The target is a PAS domain-containing protein from the Rhizobium/Agrobacterium group.

Target sequence: MVDSGVMMTDSSLRQRYVDMRSGGFYAWDVIANVFWADEVFAGIMGFSPSELNEGLPAERMMSIIHEDDAPHVAEAINNSIFAGEPFEMVYRVKRGDLYVTVTEIGKCYRYKDGVATLFSGVVFESGRSDGAAIASNANLPETGRSS

Starting binder sequence: SGESVEEIFRRMLRRQARQMGRTAIKKNSERNGFSLSDEIEERLVDYGMRAVDEFLDENPDATAEEAHEHFKREVLPSGDRETHIELAEKAPAR

This is the structural model for those sequences.
């Protein structure tokens, strides 16, 4: 007798792990205000890889965030920098003509004299913000039951 | 709160510059073999933050590093104890 519930209790953890492994990584020099990221991050967030490799100010990252989400993201970043708590947020970014939902997990990894100097983490796509509003769309395939 | 992204980043940057400035003052005092009372030190920080605030008003895209350079120009050209006490006494009210 196989308890399929045991296998299913791990499914959300496995999906979170897979999503994070597929995520883009970034680093932010908080004092110099230079943000770098890899090609996976560029694809998720809609930047060219070259501009992210050369470095961008954090304001450029904020500029693509949905206007209703951006102040909340900025405040959470501020709190993480000064309180030292891990940052974890779900928010919407504009990629082309669509908003996509991303999850970001990060924190400060380096301090100098009590001042945060390096913030780093991962971002991964976790859904479409406008797609959530059409969850009853009859054209969407059923999840998990194709066989 | 109800702050815009720009206002939040300004508040964050100001706080970073204040912390960096305080650290620079402490390191200068240690390097030169003296100490300041906490009150004088905070007033000296307030004095230096005046220059930072003026700079940020004119440069909304400034970095904490750039703001800190303005702090240092205002406070540290002369790093002796007597000058630091004099500058602290010039700090704005509050």
């Amino acid at each position: 007798m196989v308890d399929s519930g045991v296998m299913m209790t791990d499914s959300s953890l496995r999906q979170r792990y897979v999503d994070m492994r597929s995520g883009g990584f970034y680093a932010w020099d908080v004092i110099a205000n230079v943000f770098w990221a890899d090609e996976v991050f560029a694809g998720i967030m809609g930047f060219s890889p070259s501009e992210l490799n050369e470095g961008l100010p954090a304001e450029r990252m904020m500029s693509i965030i949905h206007e209703d989400d951006a102040p909340h993201v900025a405040e959470a970043i501020n709190n993480s920098i000064f309180a030292g708590e891990p940052f974890e947020m779900v928010y919407r970014v504009k990629r082309g003509d669509l908003y996509v939902t991303v999850t970001e997990i990060g924190k400060c990894y380096r301090y100098k004299d009590g001042v945060a100097t390096l913030f780093s983490g991962v971002v991964f796509e976790s859904g479409r913000s406008d797609g959530a509003a059409i969850a009853s769309n009859a054209n969407l395939p059923e999840t998990g039951r194709s066989s | 709160s109800g702050e815009s992204v720009e206002e939040i980043f300004r508040r964050m940057l100001r706080r970073q510059a204040r912390q960096m400035g305080r650290t620079a003052i402490k390191k200068n005092s240690e390097r030169n073999g003296f100490s300041l009372s906490d009150e004088i030190e905070e007033r000296l920080v307030d004095y230096g933050m005046r220059a930072v605030d003026e700079f940020l008003d004119e440069n909304p895209d400034a970095t904490a590093e750039e703001a800190h350079e303005h702090f240092k120009r205002e406070v540290l050209p002369s790093g002796d104890r007597e000058t630091h006490i004099e500058l602290a006494e010039k700090a704005p009210a509050r």

All structures and binding effects here are computed predictions, not measurements.

## Round 1

Q: Does the binder lose affinity on changing phenylalanine 55 to leucine?

A: No, it gains a great deal of predicted affinity and becomes the baseline. Neither side chain at this helix 2 position steadily touches the target, so contacts do not explain the gain.

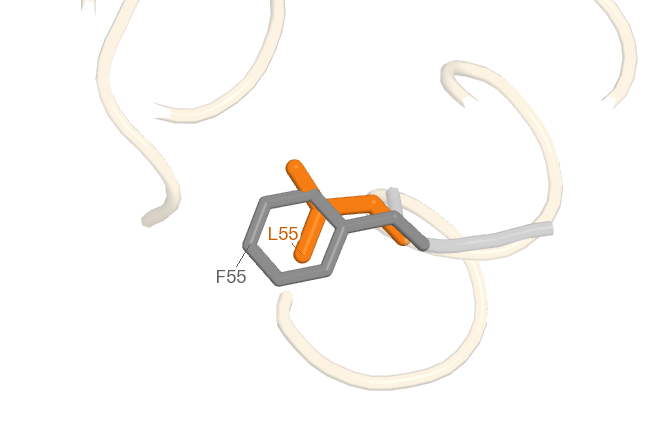
Binder phenylalanine 55 (gray) to leucine (orange), with no target residue (otherwise blue) near enough to draw. Throughout, dashed lines are the polar contacts of just the one model drawn; some don't hold up in repeat predictions, and the text doesn't count them.

## Round 2

Q: Is threonine 23 to valine bad news for binding?

A: Yes, predicted binding falls, and the baseline stays. Both side chains rest against target Asp113. Threonine's hydroxyl may suit that charged neighbor better than a methyl group does.

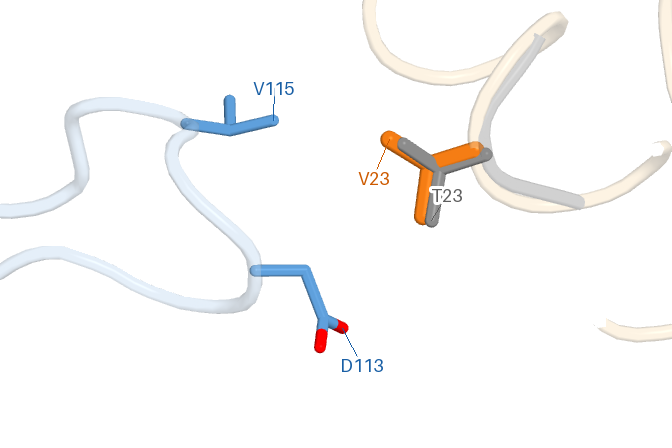
Threonine 23 to valine, with target Asp113 and Val115.

## Round 3

Q: If alanine 64 to tryptophan were the only difference from the baseline, would binding remain the same?

A: No, it is predicted to decrease sharply, so alanine stays. Binder Ala64, in helix 3, sits against target Ile31. With tryptophan the binder cannot be placed reliably, perhaps because the rings are too bulky.

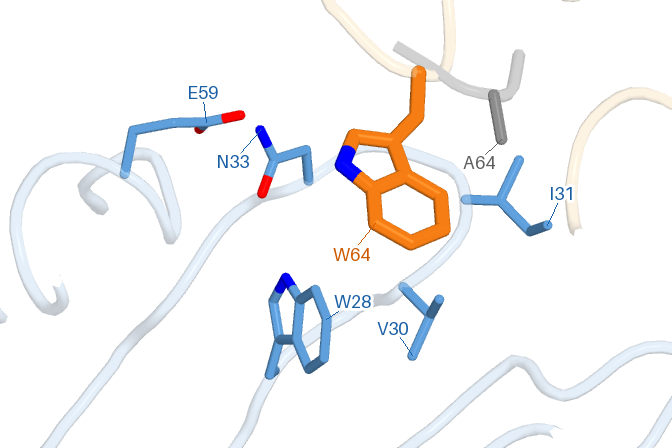
Alanine 64 to tryptophan, with target Trp28, Val30, Ile31, Asn33 and Glu59.

## Round 4

Q: Compared with the baseline, does arginine 15 to glycine improve binding?

A: No, modelled binding declines steeply, and the mutation is dropped. Binder Arg15 lies against target Phe82, which glycine only grazes. Glycine may also loosen helix 1.

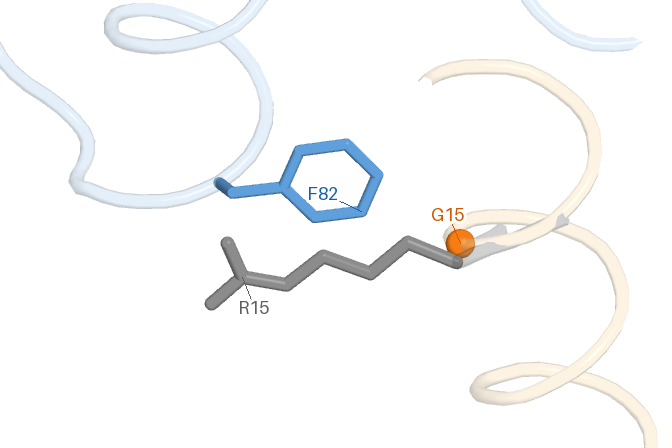
Arginine 15 to glycine, with target Phe82.

## Round 5

Q: Does a variant combining valine 5 to tryptophan, alanine 64 to tryptophan and glutamate 65 to tyrosine lose affinity?

A: Yes, much predicted affinity is lost, and none of these is kept. In the baseline, binder Val5 nestles against target Met62, Ala70 and Pro71, while binder Ala64 and Glu65 meet target Ile31. The variant has no dependable bound arrangement. Tryptophan 64 does this alone, so the other mutations cannot be judged.

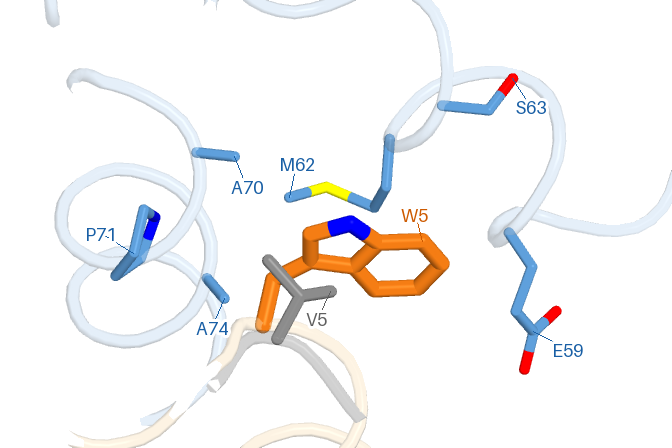
Valine 5 to tryptophan, with target residues including Met62, Ala70, Pro71 and Ala74.

## Round 6

Q: Is it bad news for binding to combine threonine 23 to valine, isoleucine 40 to threonine and alanine 64 to leucine?

A: No, the prediction is good news, and this becomes the baseline. Binder Val23 still meets target Asp113, binder Leu64 still meets target Ile31, and position 40 has no lasting contact either way. Elsewhere, binder Ile8 gains contact with target Glu75, and binder Gln16 reaches target Val115 and hydrogen-bonds to the backbone of target Ala116. Binder Gln19 leaves target Phe82.

Valine 23 is unfavorable alone, and leucine may cover target Ile31 better than alanine, but no mutation can be credited individually.

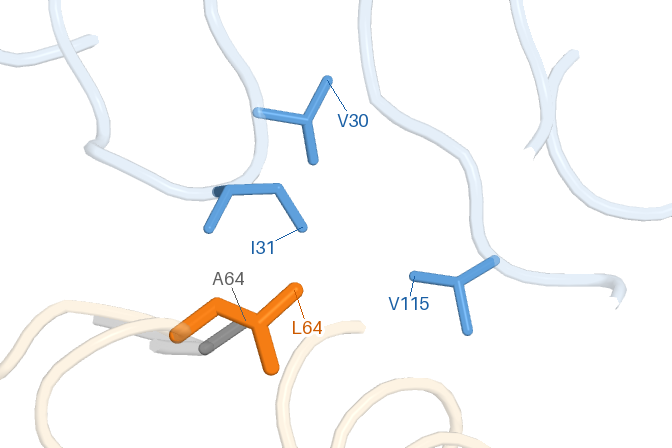
Alanine 64 to leucine, with target Val30, Ile31 and Val115.

## Round 7

Q: With phenylalanine 9 to glutamine, methionine 20 to arginine and leucine 64 to glutamine, would binding remain the same?

A: No, it is expected to decrease greatly, and the baseline stands. Binder Phe9 contacts target Trp28, Ala58, Glu59, Met62 and Ala74. Binder Met20 covers target Ile31 and Val115, and binder Leu64 also meets Ile31. After the mutations, the binder's placement is uncertain. Polar groups probably suit these largely nonpolar surfaces poorly, though their effects cannot be separated.

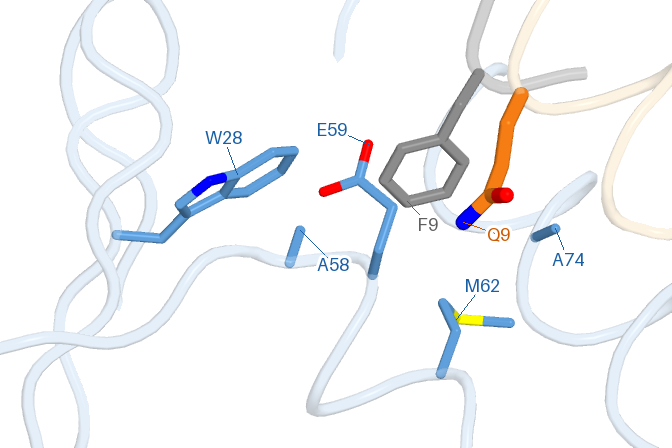
Phenylalanine 9 to glutamine, with target Trp28, Ala58, Glu59, Met62 and Ala74.

## Round 8

Q: Does the glutamate 65 to glutamine version bind better than the baseline?

A: No, predicted binding is on a par, and glutamate stays. Both residues touch target Ile31 and form a backbone-to-backbone hydrogen bond with it, so the charge seems unimportant.

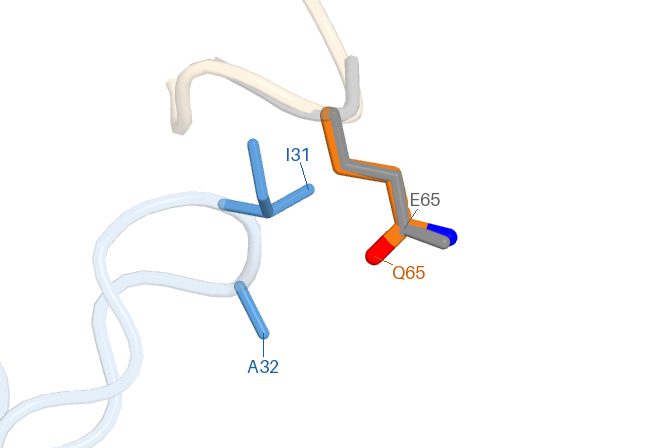
Glutamate 65 to glutamine, with target Ile31 and Ala32.

## Round 9

Q: Does the methionine 12 to phenylalanine variant lose affinity?

A: Yes, computed affinity drops heavily, so methionine stays. Binder Met12 touches target Asn78 and Phe82, and phenylalanine adds target Trp28, Val30 and Ile81. However, binder Val5 and Phe9 lose target Ala74, and binder Asp61 nears the like-charged target Glu59. The rigid ring may shift the binder where flexible methionine adapts.

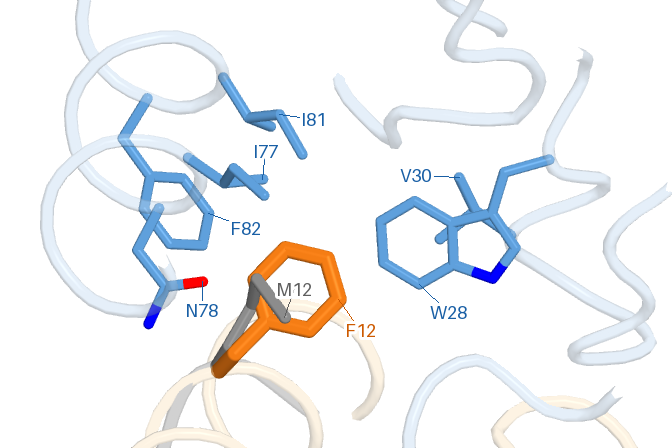
Methionine 12 to phenylalanine, with target Trp28, Val30, Ile77, Asn78, Ile81 and Phe82.

## Round 10

Q: Is glutamate 65 to leucine bad news for binding?

A: No, it is good news: predicted binding improves, and leucine joins the baseline. The backbone hydrogen bond and packing with target Ile31 persist, although binder Val5 loses target Ala74. Leucine may match the nonpolar Ile31 better, but the contacts do not establish this.

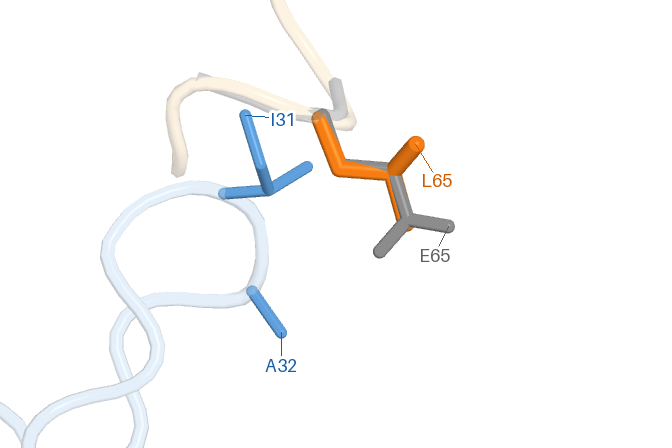
Glutamate 65 to leucine, with target Ile31 and Ala32.

## Round 11

Q: If glutamine 16 to asparagine were the only change, would binding remain the same?

A: No, modelled binding decreases sharply, and glutamine stays. Asparagine still touches target Phe82 and Val115 but loses target Ala116, including the hydrogen bond to its backbone. Binder Phe9 also loses target Trp28. With a side chain one carbon shorter, the amide probably cannot reach its partner.

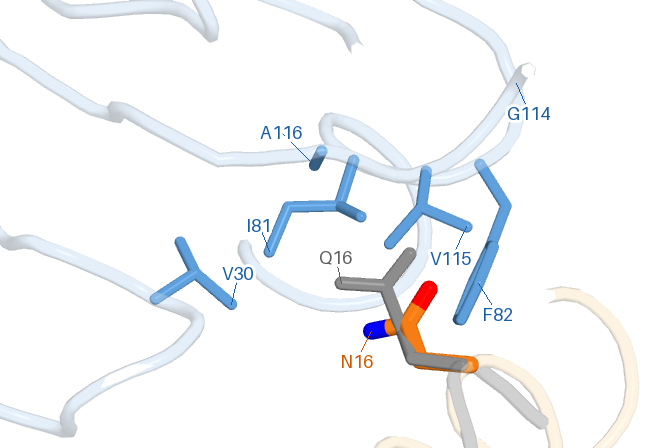
Glutamine 16 to asparagine, with target residues including Phe82, Val115 and Ala116.

## Round 12

Q: Compared with the baseline, does combining leucine 65 to glutamine, glutamate 74 to glutamine and histidine 84 to leucine improve binding?

A: No, computed binding is comparable, and the baseline is unchanged. Binder Gln65 keeps the packing and backbone bond with target Ile31, while binder positions 74 and 84 have no steady target partner before or after. Either leucine's advantage at 65 depends on context, or the other mutations offset its loss.

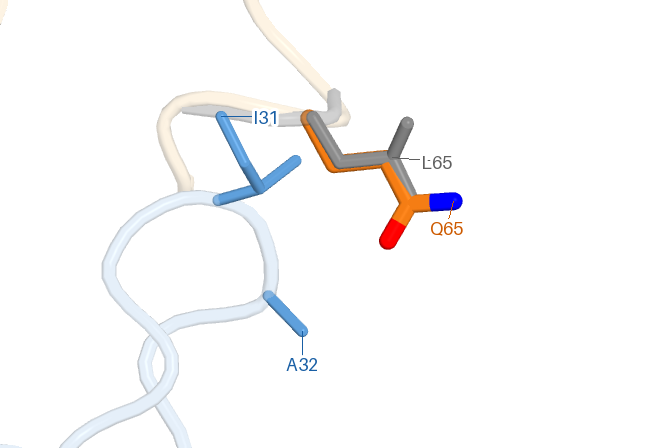
Leucine 65 to glutamine, with target Ile31 and Ala32.

## Round 13

Q: Does the lysine 26 to glutamine variant lose affinity?

A: No, predicted affinity is preserved, and the baseline keeps lysine. Although this position lies in helix 1, neither side chain consistently engages the target.

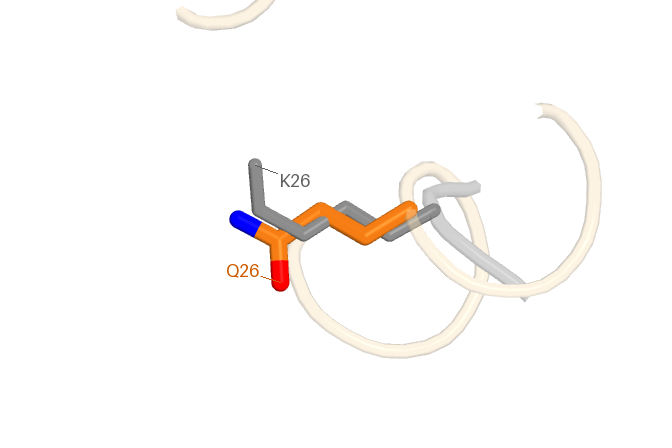
Lysine 26 to glutamine, with no target residue near enough to draw.

## Round 14

Q: Is leucine 64 to valine bad news for binding?

A: Yes, the prediction is very bad news, and leucine stays. Valine still touches target Ile31, but binder Phe9 loses target Trp28. Shorter and less suited to helices, valine may alter how the binder sits. Given the tryptophan result, shape seems to matter beyond nonpolar character.

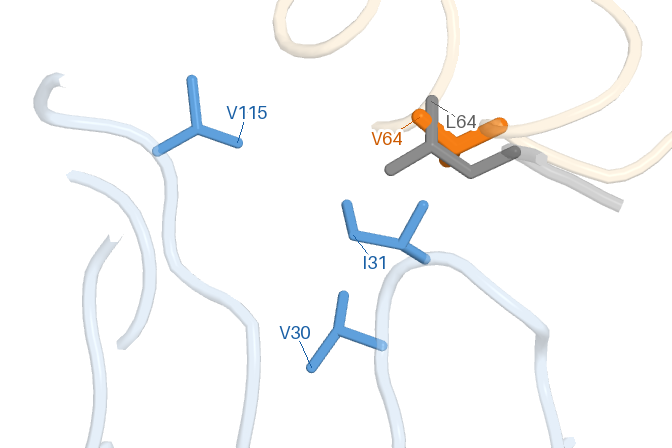
Leucine 64 to valine, with target Val30, Ile31 and Val115.

## Round 15

Q: If serine 4 to threonine were the only difference, would binding remain the same?

A: Yes, it is expected to remain about the same, and serine stays. Neither residue at this loop position holds a target contact. Binder Val5 regains target Ala74 without evident benefit.

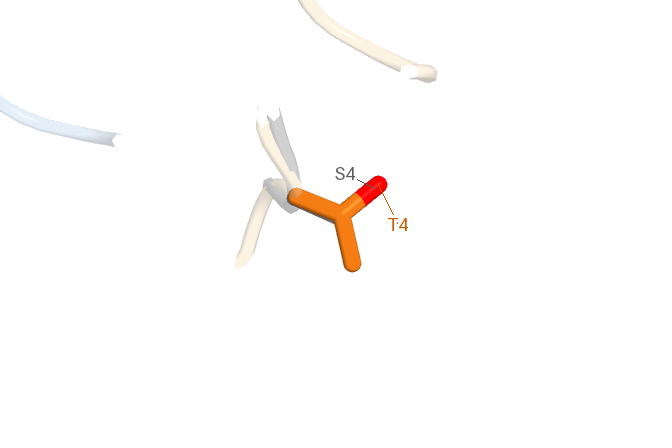
Serine 4 to threonine, with no target residue close enough to show.

## Round 16

Q: Does the glutamate 74 to glutamine version bind better than the baseline?

A: No, predicted binding is on a par, and the mutation is not kept. Neither side chain at this helix 3 position makes lasting contact with the target.

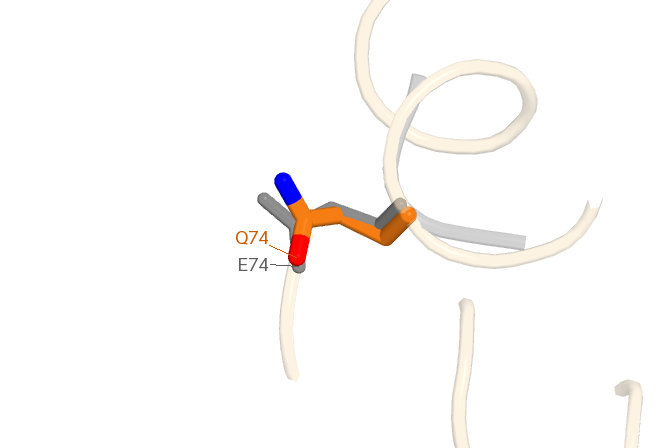
Glutamate 74 to glutamine, with no target residue within drawing range.

## The final design

The best design comes from round 10 and is predicted to bind far better than the start. It carries threonine 23 to valine, isoleucine 40 to threonine, phenylalanine 55 to leucine, alanine 64 to leucine and glutamate 65 to leucine.

Final binder sequence: SGESVEEIFRRMLRRQARQMGRVAIKKNSERNGFSLSDETEERLVDYGMRAVDELLDENPDATLLEAHEHFKREVLPSGDRETHIELAEKAPAR

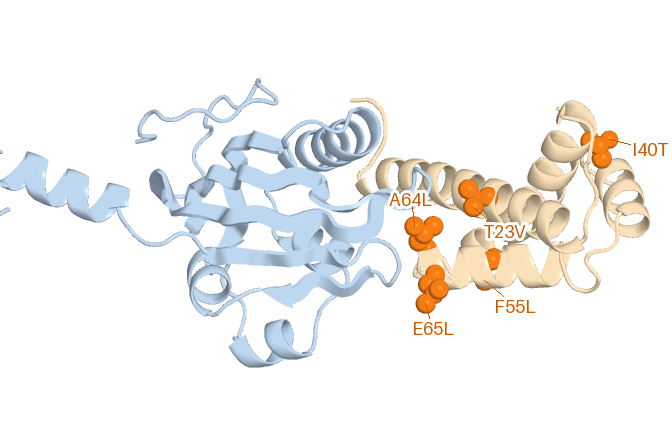
The final complex, with the target pale blue, the binder pale orange and side chains that differ from the start as orange spheres.

Against this target, the predictions favor a binder whose helix 1 presents a nonpolar face. Binder Val5, Ile8 and Phe9 cover the patch around target Trp28, Met62, Pro71 and Ala74, while binder Met20 meets target Ile31 and Val115. Target Phe82 is best served by flexible methionine at 12 and a long side chain at 15, and glutamine at 16 reaches the backbone of target Ala116. Binder Arg11 and Lys27 form modelled salt bridges with target Glu75 and Asp113, respectively, though neither is tested.

In helix 3, the predictions favor leucine at 64 against target Ile31. Position 65 bonds through its backbone and is more tolerant, with some preference for leucine. Away from the interface, leucine at 55 is strongly favored over phenylalanine.

The predictions argue against tryptophan or valine at 64, phenylalanine at 12, glycine at 15, asparagine at 16, and making 9, 20 and 64 polar together. Side chains of suitable length and shape appear to matter more than extra contacts.